# A nanobody on the helices and loops of an MGMT family protein

The surface covered by the binder is part helix and part loop. One helix presents a glutamine, a leucine and a histidine, flanked by aspartates. Beside it lie a loop carrying adjacent glutamates and a proline-glycine turn with exposed backbone. This surface belongs to an MGMT family protein from Candidatus Saccharibacteria, and the binder is a nanobody (VHH) of 117 residues. Every structure and binding effect described here is predicted by computation, not measured.

Target sequence: MVNNGNLQQAVYKLMSILPAEKVTTYGDLAVMAGSPGAARIVGGIAHSGPEELPWHRLVNVQGGLAIGYPGGQDAQRQLLAHDGIDCDNQYRVCDFATRRWRPKL

Starting nanobody: QVQLQESGGGLVQPGGSLRLSCAASGSSVSSSIVGWYRQAPGKQREPVAISASKVYTSYAEPVKGRFTISRDNAQNKVYLQMNSLKPEDTAVYYCWLYDRSLRENSWGQGTQVTVSS

The two are predicted to dock like this:
Amino acid sequence: MVNNGNLQQAVYKLMSILPAEKVTTYGDLAVMAGSPGAARIVGGIAHSGPEELPWHRLVNVQGGLAIGYPGGQDAQRQLLAHDGIDCDNQYRVCDFATRRWRPKL
Amino acid sequence: QVQLQESGGGLVQPGGSLRLSCAASGSSVSSSIVGWYRQAPGKQREPVAISASKVYTSYAEPVKGRFTISRDNAQNKVYLQMNSLKPEDTAVYYCWLYDRSLRENSWGQGTQVTVSS
């Protein structure tokens, strides 16, 4: 079982290699980091994570944007649009199945 | 308590320029996420410019190339330079700051920008 320090480092590394046109989910990061079921802890890691990592591309399992994102979901949507990732008016990533990063899921 | 005060709004002709200023207290601009939002009559408030980090500055599509967000960390201020203004830029403009330590959003009271001949 990965402890929180090892989980944090794994999450930071995964976010650093997330492809530019892709998003990932809290649950997917938890699985890839070796701690399935730790999606809530991943959310906490994102809150305090280095600002240079693409936290705006972290979404829920339905492709939904974070309700508590800094500045609101419109801010997250604008940041995603800067990366070429469109979202709909219900704050979900368009073409989510295609956008979802799947290196081994 | 974080407080934000906008200034620099006004009436300007199409093609003109304005520089909005936002003075912050109770939080440090240098360690915060900052931005500008606007609300046109009958519309929802929308982000215009976001300075999320040194590598993530984003602009709403209608303002790209015309508006520039910047910071003065020494004076704890945020600016929005607005060039080539159009009537559709008419709105109340709000300074926004997210304090990373407090995990709180703060908003100014807004400054009116009116672009009309």
């Amino acid at each position: 079982m990965v402890n929180n320090g090892n989980l944090q480092q794994a999450v930071y590394k995964l976010m650093s290699i997330l492809p530019a046109e892709k998003v990932t989910t809290y649950g997917d990061l938890a699985v890839m980091a070796g701690s399935p079921g730790a999606a809530r802890i991943v959310g906490g890691i994102a809150h305090s994570g280095p600002e240079e990592l693409p936290w705006h591309r972290l979404v829920n399992v339905q492709g939904g944007l974070a309700i508590g994102y800094p500045g609101g979901q419109d801010a997250q949507r604008q940041l995603l649009a800067h990366d070429g990732i469109d979202c709909d008016n219900q704050y979900r990533v368009c073409d989510f199945a295609t956008r979802r990063w799947r290196p081994k899921l | 308590q974080v407080q934000l005060q906008e200034s620099g709004g006004g009436l300007v002709q199409p093609g003109g320029s304005l520089r909005l200023s936002c003075a912050a207290s109770g939080s440090s601009v240098s360690s915060s996420i900052v931005g500008w939002y606007r609300q046109a009559p009958g519309k929802q408030r929308e982000p215009v410019a976001i300075s999320a980090s040194k590598v993530y500055t984003s602009y709403a599509e209608p303002v790209k190339g015309r508006f520039t967000i910047s910071r003065d960390n020494a004076q704890n201020k945020v600016y929005l330079q607005m060039n080539s203004l159009k009537p559709e830029d008419t709105a109340v403009y709000y300074c926004w700051l997210y304090d990373r330590s407090l995990r709180e959003n703060s908003w100014g009271q807004g400054t009116q920008v009116t672009v009309s001949s």

Numbering runs sequentially along each chain and follows no antibody scheme. Mutations are always in the nanobody, and each design is made from and compared with the incumbent, the best design so far.

## Around the helix and the proline-glycine turn

The first design, I50R/R100N, ranks far lower than the starting nanobody. In that nanobody, Ile50 of CDR2 rests against the target's Ala75 and Gln78, while Arg100 of CDR3 forms a salt bridge with the target's Glu51. The mutant has no reliable pose. Either a charge at a largely nonpolar contact or the removal of the ion pair could be responsible.

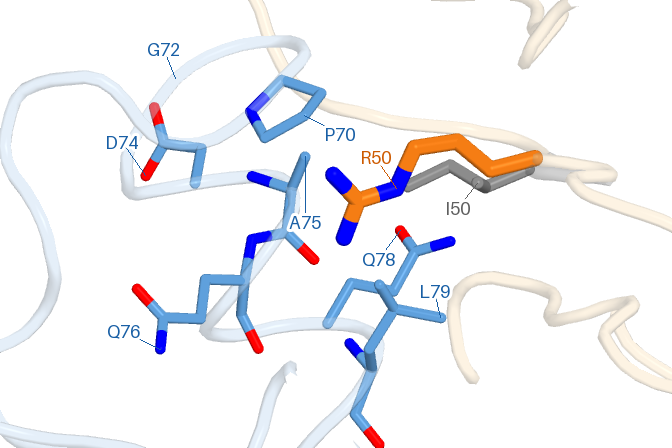
I50R laid onto the earlier pose near target Ala75, Gln78 and Leu79, with the old side chain gray, the new one orange and target residues blue. Each close-up shows one of several predicted models, with close polar atoms joined by dashes; the discussion ignores those that don't recur across predictions.

I33R, in CDR1, has a positive predicted effect and becomes the incumbent. Both the old isoleucine and the new arginine lie against the target's Pro70, so this contact does not explain the gain. Arginine may suit the site because its aliphatic stem can cover the proline while bringing positive charge toward an acidic surface.

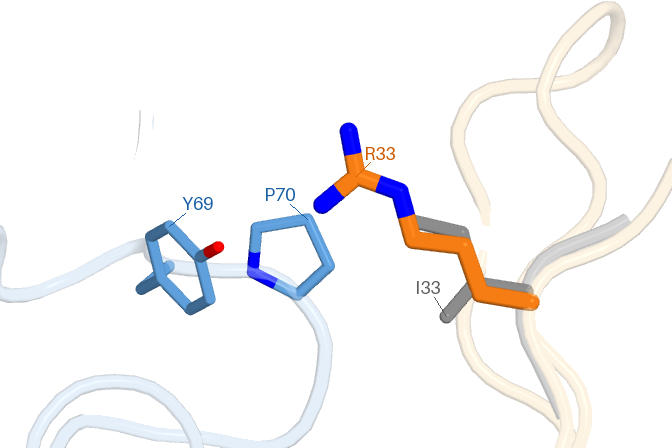
I33R beside target Tyr69 and Pro70.

Y59K/R100G is predicted to bind much worse. The incumbent's Tyr59, in CDR2, only grazes the target's Gln78, and its Arg100 donates a hydrogen bond to the backbone of target Gly49. Glycine has no side chain to supply that bond, but the mutant cannot be placed with confidence, and the two mutations cannot be judged separately.

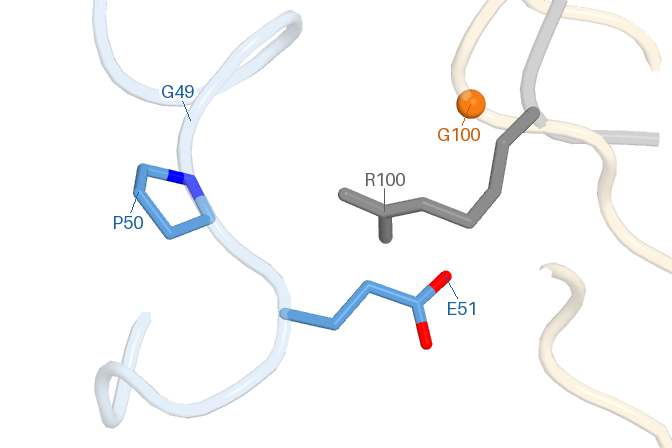
R100G beside target Gly49, Pro50 and Glu51.

## CDR2 along the Gln78 helix

I50R/S53T/T57P is greatly inferior by the score. Before mutation, the binder's Ile50 meets target Ala75, Ser53 meets target Glu51, and Thr57 brushes target His82. No dependable pose remains. Arginine at position 50 has now appeared in two heavy losses, though never alone, and proline at 57 may also disturb the CDR2 backbone.

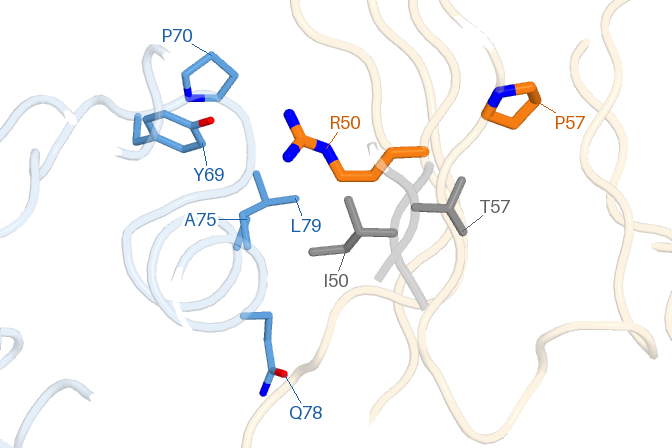
I50R and T57P near target Ala75, Gln78 and Leu79.

With Y59P alone, the predicted effect is strongly negative. Like the tyrosine, the proline makes only glancing contact with the target helix, but its neighbours change. The binder's Ser58 side chain and Ala60 backbone lose hydrogen bonds to target Gln78, and Ile50 leaves target Ala75. New bonds from the binder's Ser53 and Tyr56 to the backbone of target Glu51 and Glu52 do not compensate. Proline probably distorts the segment that holds the helix, so even a residue with little contact can matter.

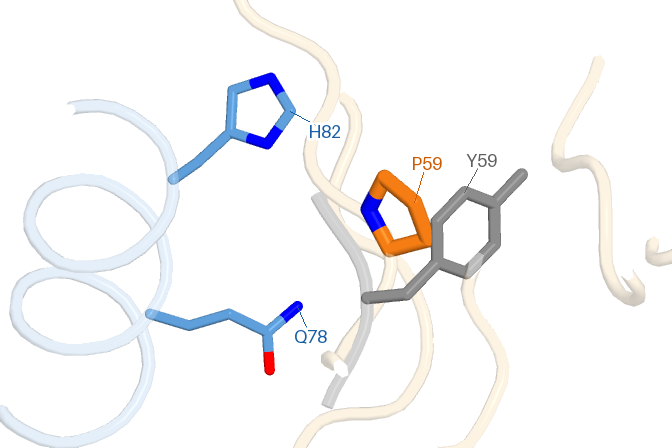
Y59P beside target Gln78 and His82.

T57H/S58F/Y98I makes a far poorer predicted binder, whose placement is uncertain. The binder's Thr57 is peripheral, but Ser58 hydrogen-bonds to target Gln78 through both backbone and side chain and fits against target Leu79 and His82. Phenylalanine lacks the hydroxyl and may be too large. The design also removes the ring that Tyr98 of CDR3 sets against target Pro70, leaving several possible causes.

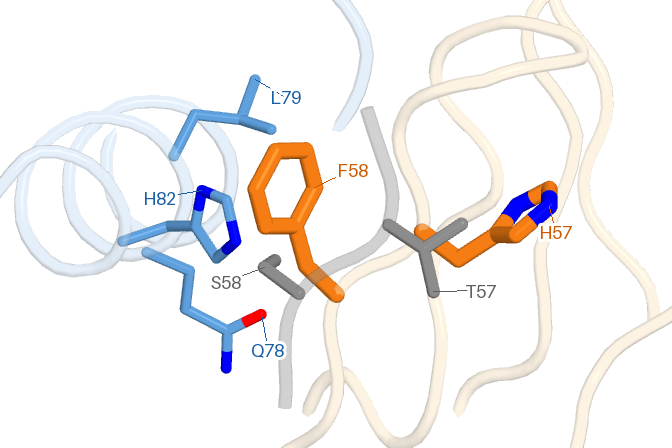
S58F and T57H beside target Gln78, Leu79 and His82.

I50P/Y59M/Y98F also ranks far below the incumbent. It alters the binder's contacts with target Ala75, Gln78 and Pro70, respectively, and yields no trustworthy pose. Phenylalanine preserves the ring at 98, whereas proline at 50 removes a backbone NH within a strand. The proline is therefore a plausible suspect, though it is not isolated.

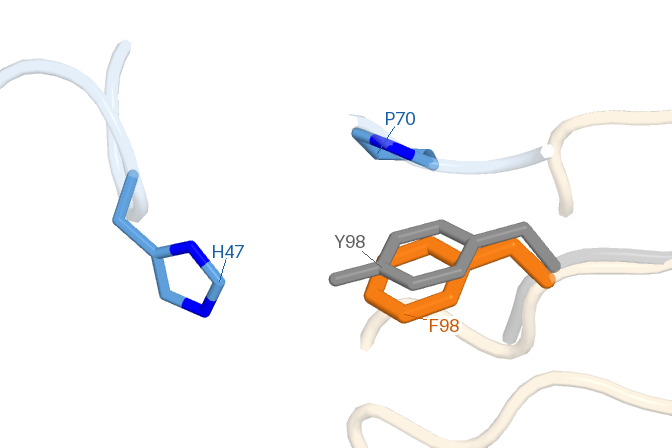
Y98F laid onto the earlier pose beside target His47 and Pro70.

## Between the glutamate loop and the helix

A52K, in CDR2, leaves the ranking about the same and is not carried forward. Alanine contacts the target's Leu79, while lysine instead hydrogen-bonds to target His56 and the backbone of target Leu53. The binder's Arg33 gains a salt bridge to target Glu51, and its Tyr56 moves from target Pro54 to His56 and Leu79. Meanwhile, the binder's Ser53 leaves Glu51 and Ala60 loses its bond to Gln78. The gains and losses seem to cancel.

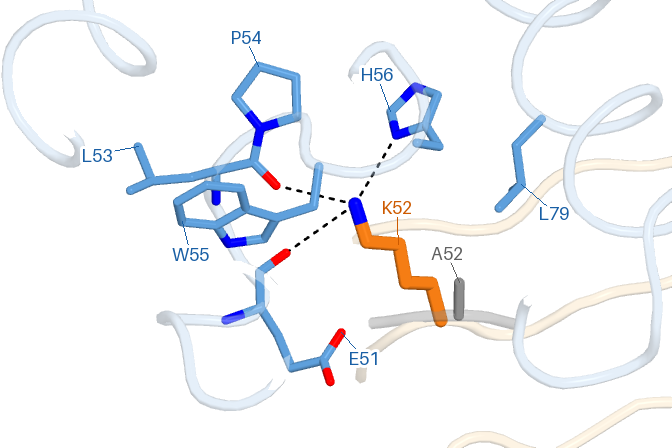
A52K among target Glu51, Leu53, His56 and Leu79.

S53P/S58T/R103P is superior by the score and takes over as incumbent. The binder's Thr58 retains serine's hydrogen bonds to target Gln78 and adds a methyl group at a site bordered by target Leu79 and His82. Pro53 makes lighter contact with target Glu51 than serine does, and Pro103 in CDR3 gives up arginine's hydrogen bonds to target His47 and Ser48. Elsewhere, the binder's Arg33 pairs with Glu51, Val55 reaches the same glutamate, and Tyr56 shifts from target Pro54 to Leu79, which Ala52 leaves. The prolines may stiffen their loops, but no single mutation can be credited.

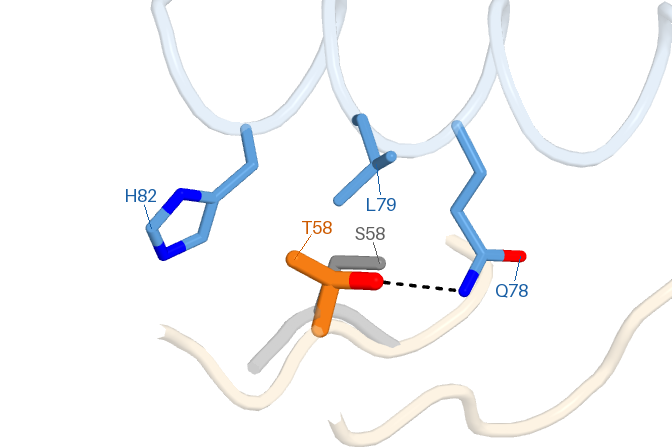
S58T beside target Gln78, Leu79 and His82.

R33T/T58S is predicted to bind far worse, and its pose is unresolved. Threonine is short and uncharged, so it cannot reproduce Arg33's salt bridge to target Glu51 and may cover target Pro70 less well. Serine at 58 bonds to target Gln78 in earlier designs, which casts more suspicion on position 33, although the reversion may contribute.

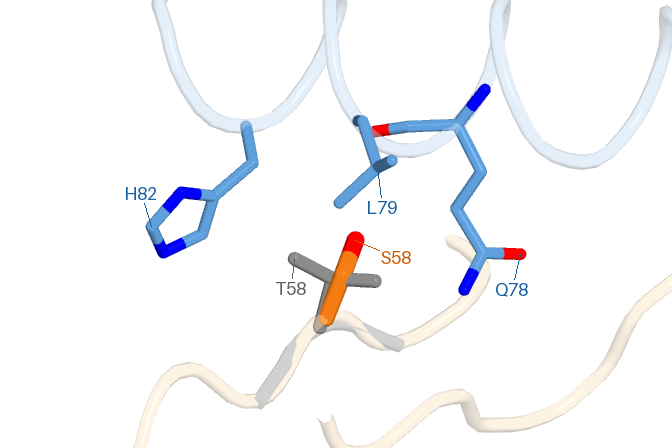
T58S laid onto the earlier pose beside target Gln78, Leu79 and His82.

Y59F makes no appreciable difference to the ranking, and the incumbent keeps its tyrosine. Either ring just skims the target's Gln78, so the hydroxyl appears dispensable. Together with the proline result, this suggests that position 59 matters more for local structure than for direct contact.

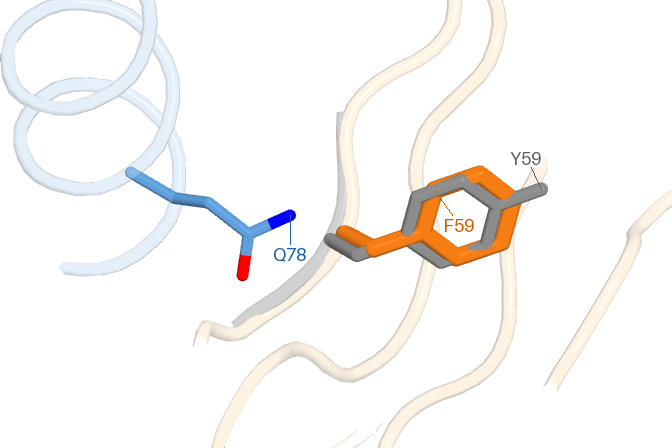
Y59F beside target Gln78.

V55F/E104K is a better predicted binder and becomes the incumbent. Val55 of CDR2 touches the target's Glu51 and Glu52, whereas phenylalanine spans target Glu52, Pro54, His56 and Leu79, linking loop and helix. The binder's Tyr56 gains a hydrogen bond to target Asp83, and Pro53 and Thr58 settle against target Glu51 and Gln78, respectively. Arg33 loses its salt bridge. The broad aromatic contact is an attractive explanation, but Lys104 in CDR3 may contribute through its charge, although neither it nor the glutamate it replaces holds a lasting contact with the target.

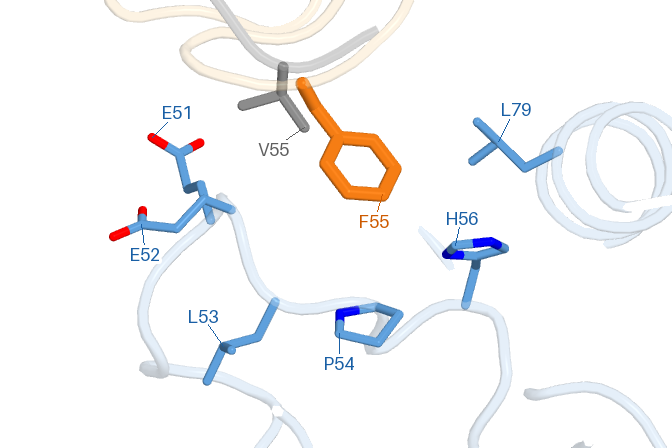
V55F among target Glu51, Glu52, Pro54, His56 and Leu79.

I50V/Y56I ranks lower. The shorter Val50 no longer reaches the target's Ala75 and only brushes Gln78. Ile56 preserves tyrosine's contact with target Leu79 and His82 but cannot make its hydrogen bonds to target His56 and Asp83. The binder's Phe55 also slips off Leu79. Both mutations keep hydrophobic character while sacrificing reach, and either may account for the decline.

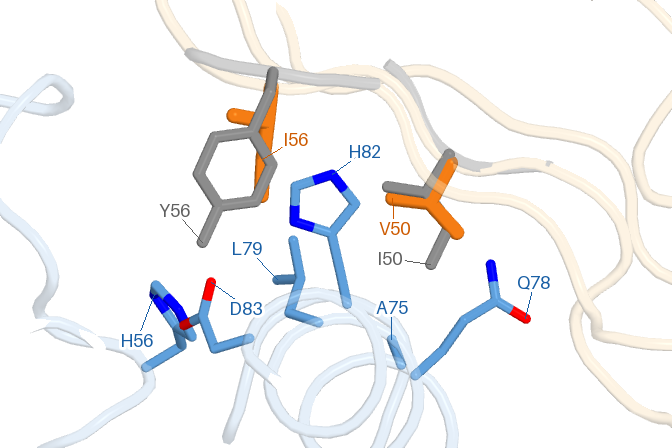
Y56I and I50V among target His56, Ala75, Gln78, Leu79, His82 and Asp83.

## CDR1 and the aromatic pair of CDR2

The predicted effect of R33Q is negative. In the incumbent, Arg33 hydrogen-bonds to the target's Tyr69 and lies along Pro70. Glutamine does neither, making only faint contact with target Glu51, and the binder's Arg100 loses its side-by-side contact with target Ser48. As a single mutation, this suggests that polarity alone cannot replace arginine's length and charge.

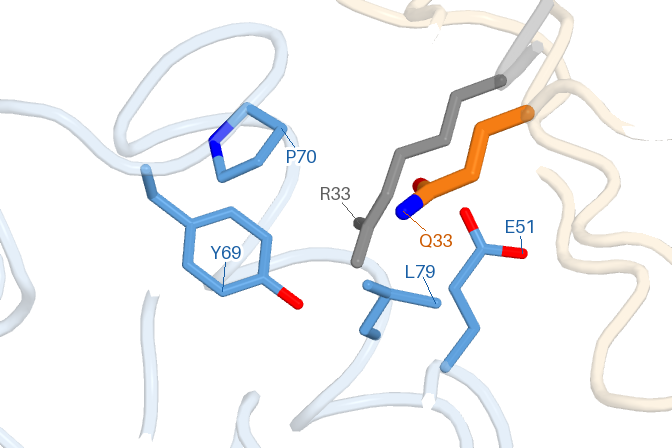
R33Q near target Glu51, Tyr69 and Pro70.

R33N/Y56N is far inferior by the score. It puts short amides in place of the binder's Arg33, which engages target Tyr69 and Pro70, and Tyr56, which engages target His56, Leu79, His82 and Asp83. The model offers no convincing pose. Asparagine can form hydrogen bonds, but probably lacks the reach and nonpolar surface for these sites.

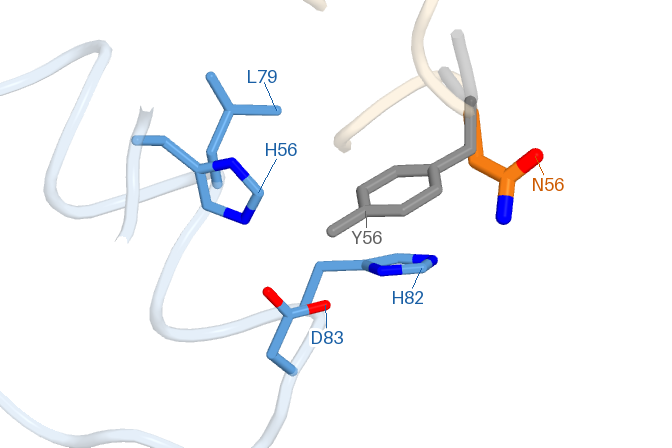
Y56N laid onto the earlier pose beside target His56, Leu79, His82 and Asp83.

P53A/F55S/R100H is a much poorer predicted binder. Ala53 scarcely meets the target's Glu51, and Ser55 retains none of phenylalanine's contacts. His100 merely grazes Glu51, whereas arginine hydrogen-bonds to the backbone of target His47, Ser48 and Gly49. The binder's Tyr56 also loses target His82 and Asp83. Arg33 regains its salt bridge to Glu51 while leaving target Pro70, but that ion pair evidently cannot offset such widespread losses.

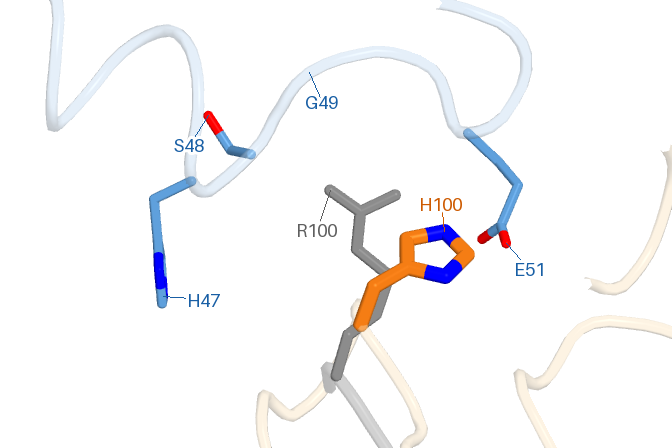
R100H beside target His47, Ser48, Gly49 and Glu51.

R33M/F55Y ranks far lower than the incumbent. Methionine still covers the target's Pro70 but lacks arginine's bond to Tyr69. Tyr55 keeps only target Glu52, giving up Pro54, His56 and Leu79. The binder's Tyr56 now lies against target His56, and Thr58 fits less closely to target Gln78. An added hydroxyl may be hard to accommodate where phenylalanine sits, though its cost cannot be separated from the loss of arginine.

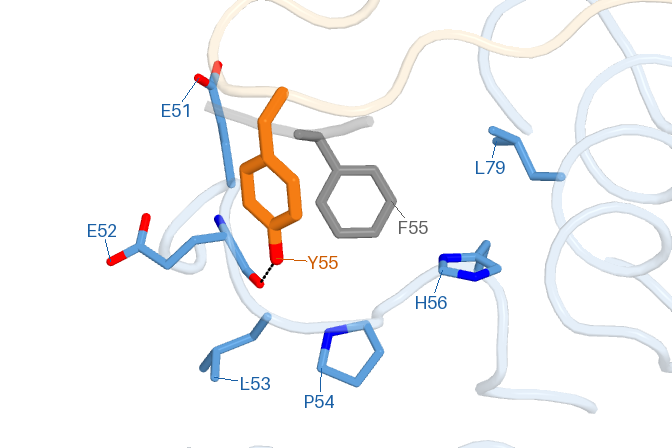
F55Y among target Glu52, Pro54, His56 and Leu79.

## Position 59 and its neighbours at the interface

P53A/T58I/Y59D has a large negative predicted effect. Ile58 occupies threonine's place against target Gln78, Leu79 and His82, yet both the side-chain and backbone hydrogen bonds to Gln78 disappear. Ala53 loosens the contact with target Glu51, and Asp59 remains marginal. The binder's Phe55 loses target His56 and Leu79, and Arg33 loses target Pro70. The result is consistent with a need for the hydroxyl at 58, although all three mutations may contribute.

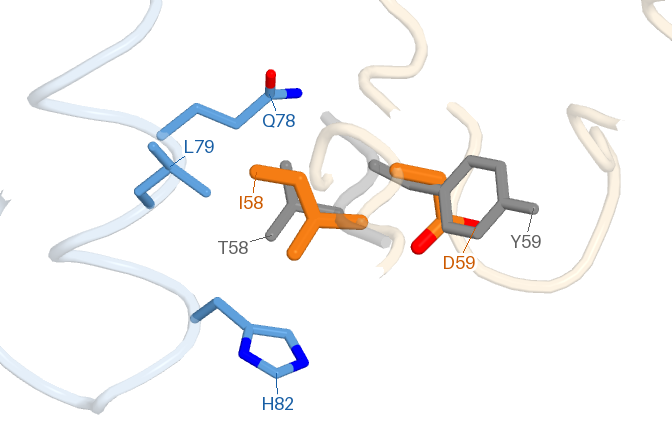
T58I and Y59D beside target Gln78, Leu79 and His82.

Y59D/Y98N is predicted to bind much worse, with no well-defined pose. The binder loses both the ring that skims target Gln78 and the ring that covers target Pro70. Aromatic faces pair well with proline, a role asparagine is unlikely to fill, and aspartate adds negative charge toward an already acidic surface. Either could underlie the loss.

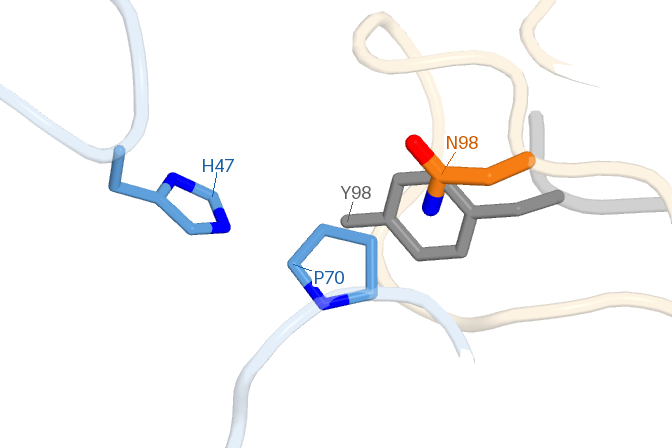
Y98N beside target His47 and Pro70.

## The assembled interface

The best design overall carries I33R/S53P/V55F/S58T/R103P/E104K. It ranks far higher than the starting nanobody, and its interface is predicted with confidence.

Final nanobody: QVQLQESGGGLVQPGGSLRLSCAASGSSVSSSRVGWYRQAPGKQREPVAISAPKFYTTYAEPVKGRFTISRDNAQNKVYLQMNSLKPEDTAVYYCWLYDRSLPKNSWGQGTQVTVSS

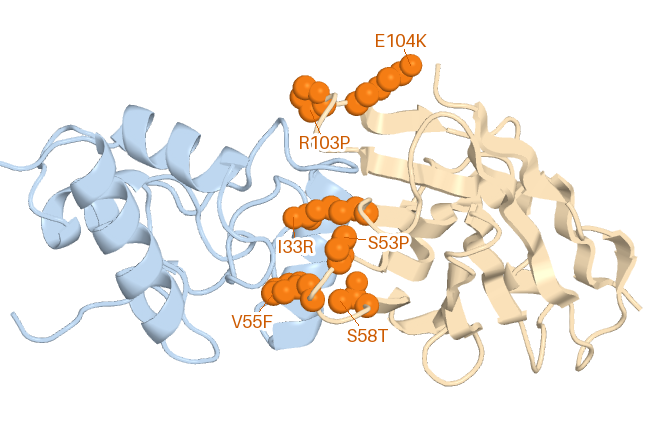
The whole final complex, with the target pale blue, the binder pale orange and side chains that differ from the start as orange spheres.

Along the target helix, the predictions favor a small hydroxyl-bearing residue at binder position 58, threonine in the best design, bonding to target Gln78 together with the backbone of binder residues 58 and 60. The binder's Ile50 supplies a hydrophobic contact with target Ala75, and an aromatic residue at 59 appears to support this segment. Between helix and glutamate loop, they favor phenylalanine at binder position 55 for nonpolar coverage and tyrosine at 56, whose ring meets target Leu79 and His82 while it bonds to target His56 and Asp83.

At the target's Pro70 and Gly71, the favored binder presents arginine at 33 and aromatic rings at 96 and 98, with Tyr37 and Asn105 bonding to the glycine backbone. The binder's Trp96, Tyr37 and Asn105 are never varied, so their importance is inferred from contacts alone. Arginine at binder position 100 serves the target backbone from His47 to Gly49, and every design replacing it ranks far lower, though always with other mutations.

The predictions disfavor proline at binder position 59 and glutamine in place of Arg33. Less directly, they argue against other replacements of either arginine, changes to Ile50, shrinking the aromatic residues, adding a hydroxyl at 55 or removing the one at 58. Overall, they favor a binder that combines close nonpolar contact with hydrogen bonds to the target's Gln78 and exposed loop backbone, and they do not require a salt bridge to Glu51.